Antibody Fv design against ribosomal silencing factor RsfS

The target was ribosomal silencing factor RsfS from Bacteroidales.

Target sequence: MVVKKIENKLSQIMVEIAIKGMQDKKAKDITTIDLRNVEGSLFDYYVICTGNSPSHVDTISEAVDLEIKKSTGINPKKVEGLQNCQWVLLDYFDVIVHVMLEETRDFYKIEQMWKDAPQKHLENIE

Starting Fv, numbered sequentially along each chain (H: marks heavy-chain residues, L: light-chain residues, and target residues have no prefix): VH: DVQLQESGPSLVKPSQTLSLTCSVTGDSITIGFWSWIRKFPGNRLEYMGYVEIGGLTGYNPSLKSRISITRDTSKNQYYLDLNSVTTEDTATYYCANLPKDYWGQGTLVTVSA VL: DIVLTQSPATLSVTPGNSVSLSCRASQSISSYLHWYQQKSHESPRLLIKAASTRVSGIPSRFSGSGSGTDFTLSINSVETEDFGMYFCQQSYPFLLTFGGGTKLEIK

All structures, and every gain, loss or lack of change described here, were computational estimates and not measurements.

The first mutant combined G to L at position H:32 in CDR-H1 with F to L at position L:94 in CDR-L3. H:G32 had only grazed W87 and Y108, while L:F94 had packed against M113 and W114 and made a main-chain hydrogen bond with M113. After these mutations, the binder showed a large predicted loss in affinity relative to the baseline, the best design so far. It could not be placed reliably on the target. Leucine may have crowded the space around the glycine or covered M113 and W114 less well than a ring, but the two effects could not be separated.

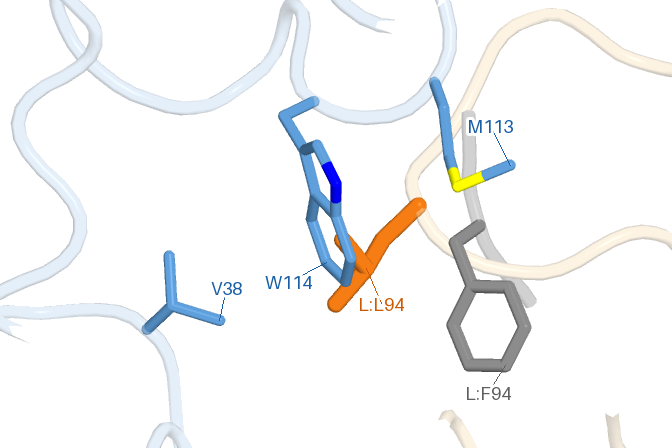
F to L at L:94, overlaid on the baseline pose near V38, M113 and W114, with the old side chain gray, the new one orange and target residues blue. The close-ups each come from a single predicted structure, whose polar contacts are dashed; the text counts only contacts that most of the models share.

The next mutant changed E to V at position H:52 in CDR-H2, where the glutamate had made only marginal contact with Y46, W87 and H98. Predicted binding was sharply down against the baseline, and no dependable pose emerged. So light a contact did not explain so large a loss. The glutamate may have supported the loop's shape or suited the polar groups nearby in a way valine could not.

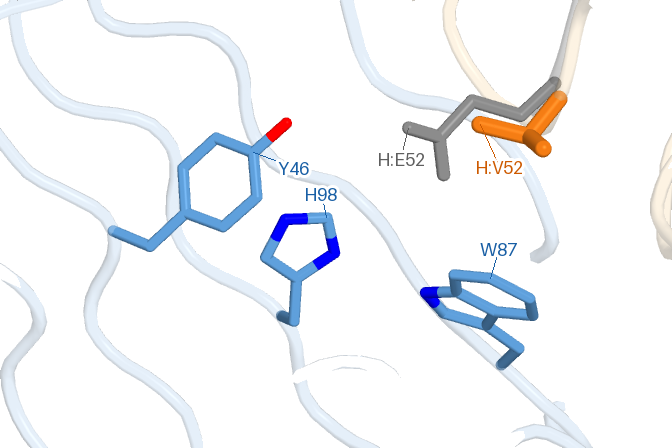
E to V at H:52, with target residues Y46, W87 and H98.

P to H at position H:99 in CDR-H3 was paired with Y to D at position L:92 in CDR-L3. The proline had rested against the helical residues F107 and Y108, and the tyrosine against K115 in a target loop. This mutant was predicted to bind more tightly than the baseline. H:H99 kept the packing on both aromatic rings, and L:D92 formed a salt bridge with K115, although L:F94 lost its main-chain hydrogen bond to M113. Pairing the lysine with an opposite charge was a plausible source of the gain, but neither mutation was tried alone. Both were carried into the new baseline.

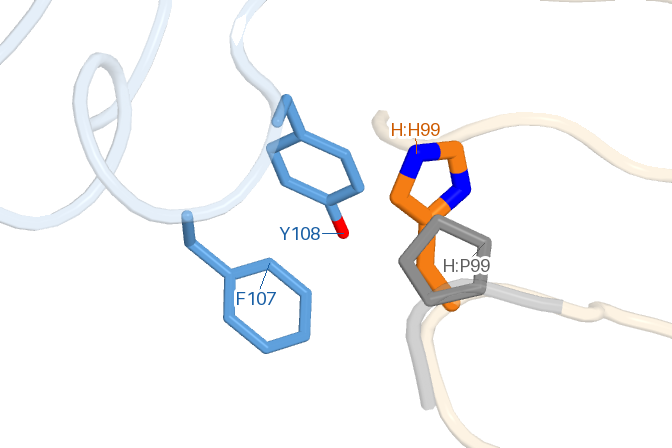
P to H at H:99, with target residues F107 and Y108.

Next came I to S at position H:31 in CDR-H1. The isoleucine had packed against W87, on one of the target's strands. After the mutation, modelled affinity fell far below the baseline, and the model offered no convincing complex. A small polar serine probably could not replace the nonpolar surface that isoleucine had presented to the tryptophan.

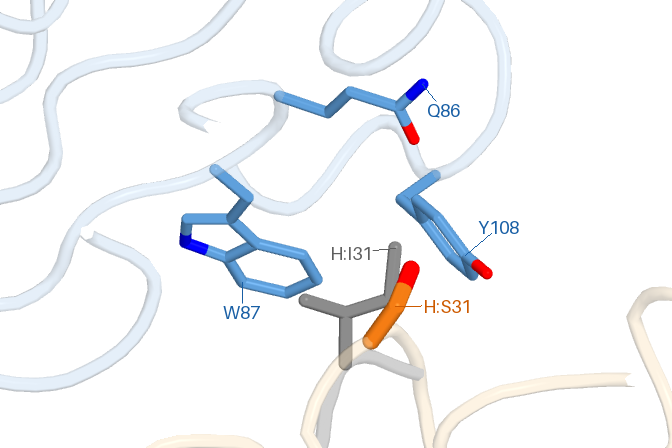
I to S at H:31, with target residues Q86, W87 and Y108.

Another mutant carried F to L at position H:33 in CDR-H1 and G to K at position H:54 in CDR-H2. In the baseline, H:F33 lay against W87, Y108, I110 and M113, and the backbone of H:G54 hydrogen-bonded to K78 and E80. Computed binding was down by a wide margin, and the pose was uncertain. Leucine may have been too small to span that hydrophobic patch, while lysine may have disturbed the glycine's backbone geometry or been repelled by K78. Either could have been enough.

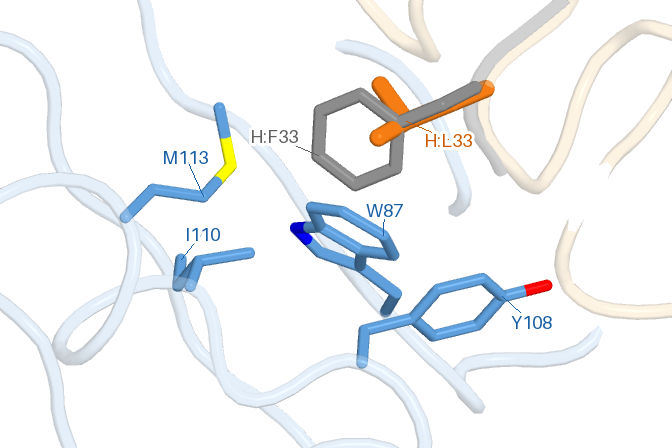
F to L at H:33, overlaid on the baseline pose near W87, Y108, I110 and M113.

I to F at position H:53 in CDR-H2 was tried together with H to R at position H:99. H:I53 had sat on the strand residues E80, W87 and L89, and H:H99 on F107 and Y108. The prediction was that this mutant would bind far less tightly than the baseline, and it gave no trustworthy pose. Both replacements were larger and may have fitted poorly against these surfaces, though the loss could not be assigned to one of them.

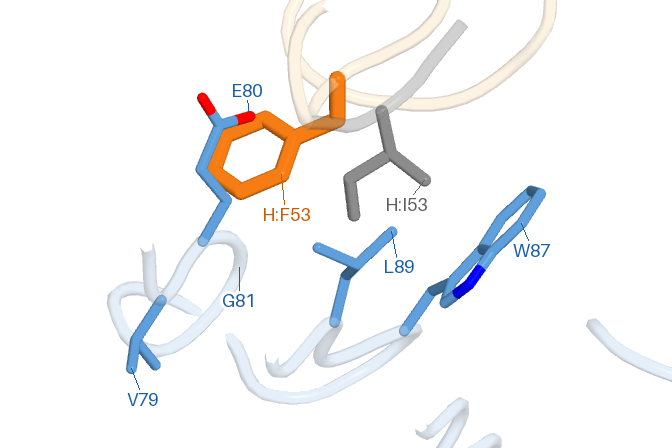
I to F at H:53, overlaid on the baseline pose near V79, E80, G81, W87 and L89.

H to V at position H:99 was then made alone, replacing the imidazole that lay against F107 and Y108. After this mutation, the binder showed a large computed loss in affinity relative to the baseline and had no reliable placement. Since proline and histidine had both been accommodated here, a compact ring may have suited the aromatic pair better than a branched side chain. Hydrophobicity alone did not appear to be enough.

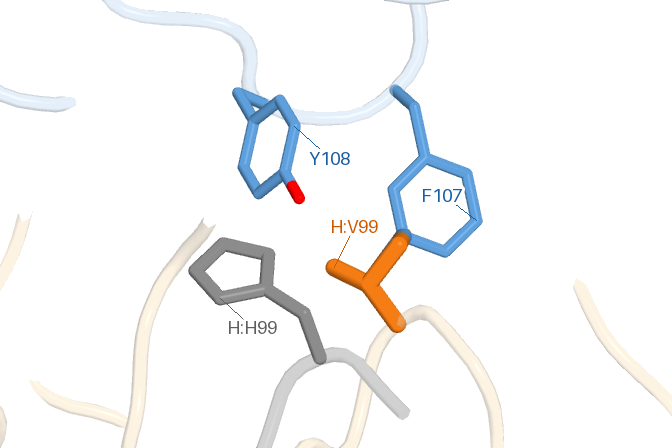
H to V at H:99, with target residues F107 and Y108.

The following mutant changed I to L at position H:31, exchanging the side chain on W87 for its isomer. Predicted binding was steeply down against the baseline. The leucine still packed on W87, so the contacts did not account for the result. Together with the serine mutant, it suggested that the position depended on isoleucine's particular shape as well as its nonpolar character.

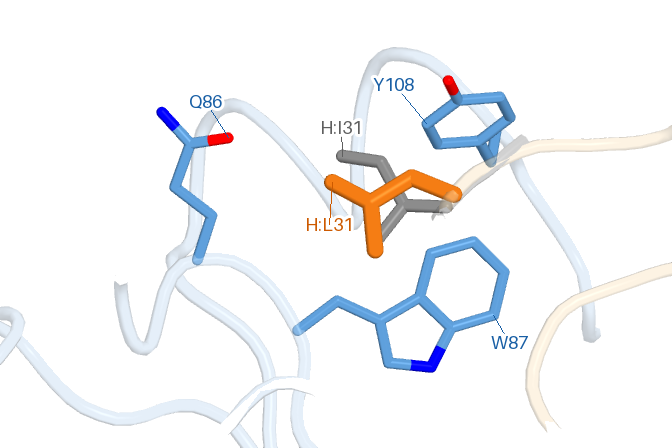
I to L at H:31, with target residues Q86, W87 and Y108.

Y to I at position L:32 in CDR-L1 replaced a ring that had leaned on Q112. Taken alone, this mutant was expected to bind about as tightly as the baseline. The isoleucine hardly reached Q112, which implied that the tyrosine's packing there contributed little. The baseline kept its tyrosine.

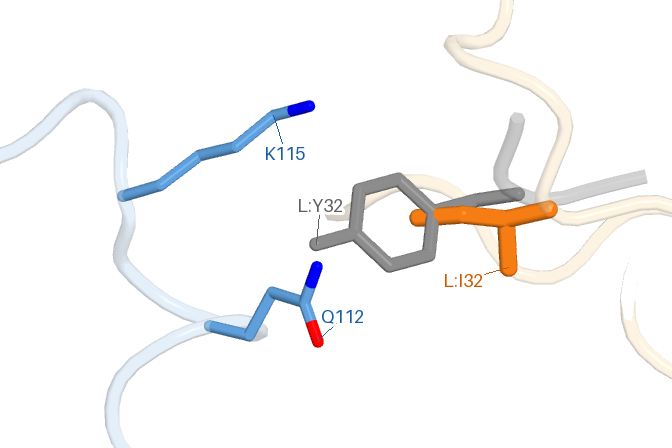
Y to I at L:32, with target residues Q112 and K115.

The next mutant combined Y to K at position H:50 in CDR-H2 with H to K at position H:99. H:Y50 had packed on M113, and H:H99 on F107 and Y108. After these mutations, predicted affinity was much lower than the baseline's. H:K50 made only glancing contact with M113, whereas H:K99 still packed on both rings and added a hydrogen bond to the F107 backbone. Losing the aromatic cover on M113 was a reasonable explanation, as was bringing positive charges to a largely hydrophobic surface, but neither mutation was isolated.

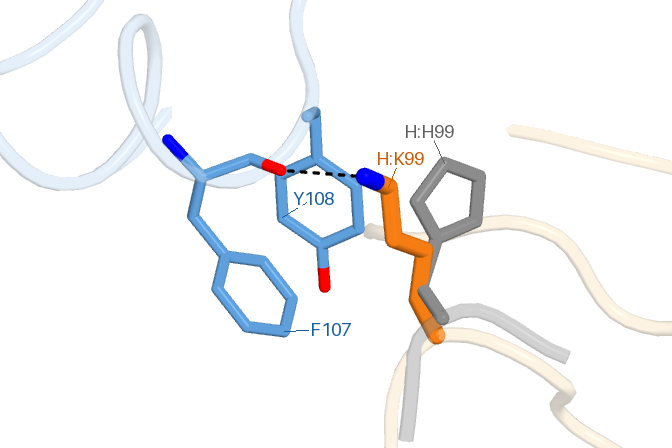
H to K at H:99, with target residues F107 and Y108.

I to V at position H:31 was paired with L to R at position H:56 in CDR-H2. The isoleucine had contacted W87, and the leucine had nestled against F43 and L89. Modelled binding was far down from the baseline, with no credible pose. Valine shortened a side chain already sensitive to replacement, and arginine put a charge where nonpolar packing had been, so both were plausible contributors.

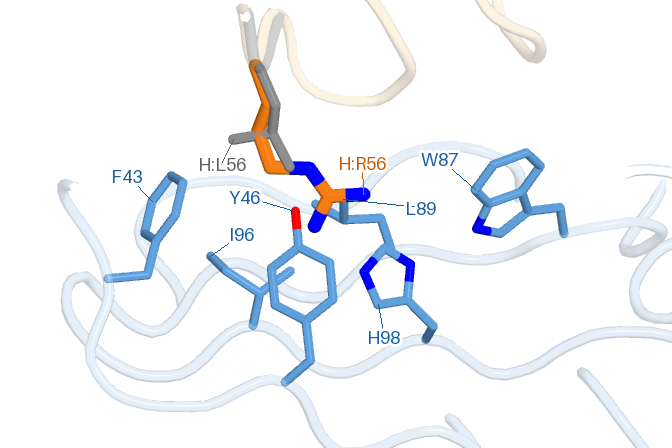
L to R at H:56, overlaid on the baseline pose near F43, Y46, W87, L89, I96 and H98.

L to Y at position L:96 in CDR-L3 altered a residue that had no consistent contact with the target. On its own, this mutation was predicted to make binding tighter than in the baseline. The tyrosine just brushed M113. Elsewhere, L:F94 regained its main-chain hydrogen bond with M113 and L:D92 gained a hydrogen bond to Q112, while H:F33 lost its packing on I110. With so little direct contact, the larger ring may have helped mainly by settling CDR-L3 against the target helix. This mutant became the baseline.

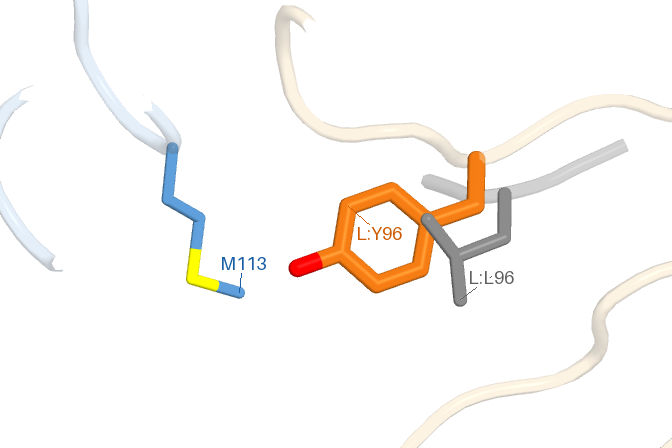
L to Y at L:96, with target residue M113.

G to W at position H:32 was then combined with I to L at position H:53. The glycine had lain at the edge of contact with W87 and Y108, and the isoleucine had packed on E80, W87 and L89. After these mutations, the binder suffered a large predicted loss in affinity against the baseline, and its pose could not be established. As in the earlier mutant with leucine at H:32, there may have been no room for a bulky side chain. Both mutants included a second change, however, and the altered branching at H:53 could also have mattered here.

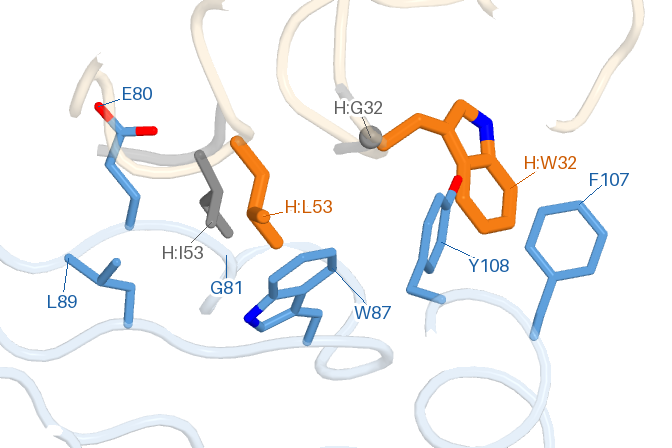
I to L at H:53 and G to W at H:32, overlaid on the baseline pose near E80, G81, W87, L89, F107 and Y108.

The next mutation was P to K at position L:93 in CDR-L3, where the proline had packed against K115. Computed binding was up against the baseline. The lysine kept that contact and extended to D116, packing on it and forming a salt bridge. In addition, L:Y96 now packed properly on M113, the L:D92 backbone hydrogen-bonded to Q112, and H:L56 reached Y46. The gain probably reflected charge complementarity, with neighboring L:D92 and L:K93 matching K115 and D116, perhaps helped by a better-seated loop. The mutation was carried into the baseline.

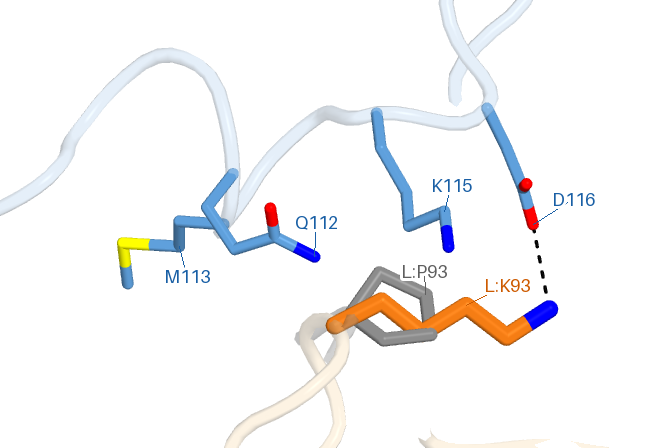
P to K at L:93, with target residues Q112, M113, K115 and D116.

Y to R at position L:32 replaced a tyrosine that by then packed on K109 and Q112 and hydrogen-bonded to Q112. Taken alone, the mutant was predicted to bind about as tightly as the baseline. Arginine preserved the packing and hydrogen bond with Q112, but lost the K109 contact and brought a like charge close to K115. As with isoleucine, the position appeared tolerant, and the baseline was left unchanged.

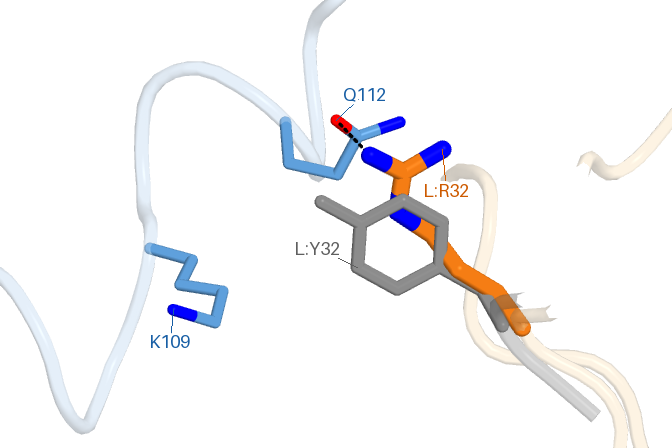
Y to R at L:32, with target residues K109 and Q112.

The best design overall therefore carried P to H at H:99, Y to D at L:92, P to K at L:93 and L to Y at L:96. It was predicted to bind far better than the starting Fv, with a confidently modelled interface.

Final sequence: VH: DVQLQESGPSLVKPSQTLSLTCSVTGDSITIGFWSWIRKFPGNRLEYMGYVEIGGLTGYNPSLKSRISITRDTSKNQYYLDLNSVTTEDTATYYCANLHKDYWGQGTLVTVSA VL: DIVLTQSPATLSVTPGNSVSLSCRASQSISSYLHWYQQKSHESPRLLIKAASTRVSGIPSRFSGSGSGTDFTLSINSVETEDFGMYFCQQSDKFLYTFGGGTKLEIK

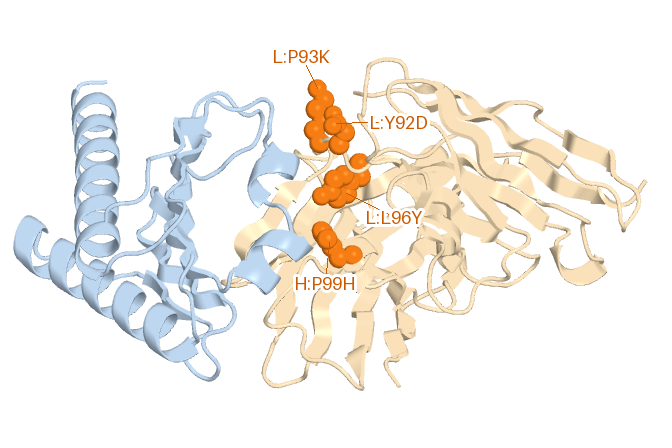
The whole final complex, with the target pale blue, the binder pale orange and the side chains that differ from the start as orange spheres.

The predictions favored a closely fitted, largely hydrophobic heavy-chain surface over W87, L89, F107, Y108 and M113. That meant isoleucine at H:31, for which even leucine was a poor substitute, and histidine at H:99, which in the final model packed on F107 and Y108 and hydrogen-bonded to the Y108 backbone. Glutamate was preferred over valine at H:52. Aromatics at H:33, H:50 and L:94, aliphatic side chains at H:53 and H:56, and glycines at H:32 and H:54 also seemed worth keeping, though each was changed only alongside another mutation. Framework residues H:K64 and H:R71 formed modelled salt bridges with E39 and E80 but were never varied.

The clearest room for predicted improvement lay in CDR-L3, where the favored design had an acid at L:92 for K115, a base at L:93 for D116 and a tyrosine at L:96 against M113. L:32 accepted quite different side chains without gain. The changes to avoid, on these predictions, were those that resized or reshaped the heavy-chain side chains around W87 or put positive charge on the hydrophobic patch.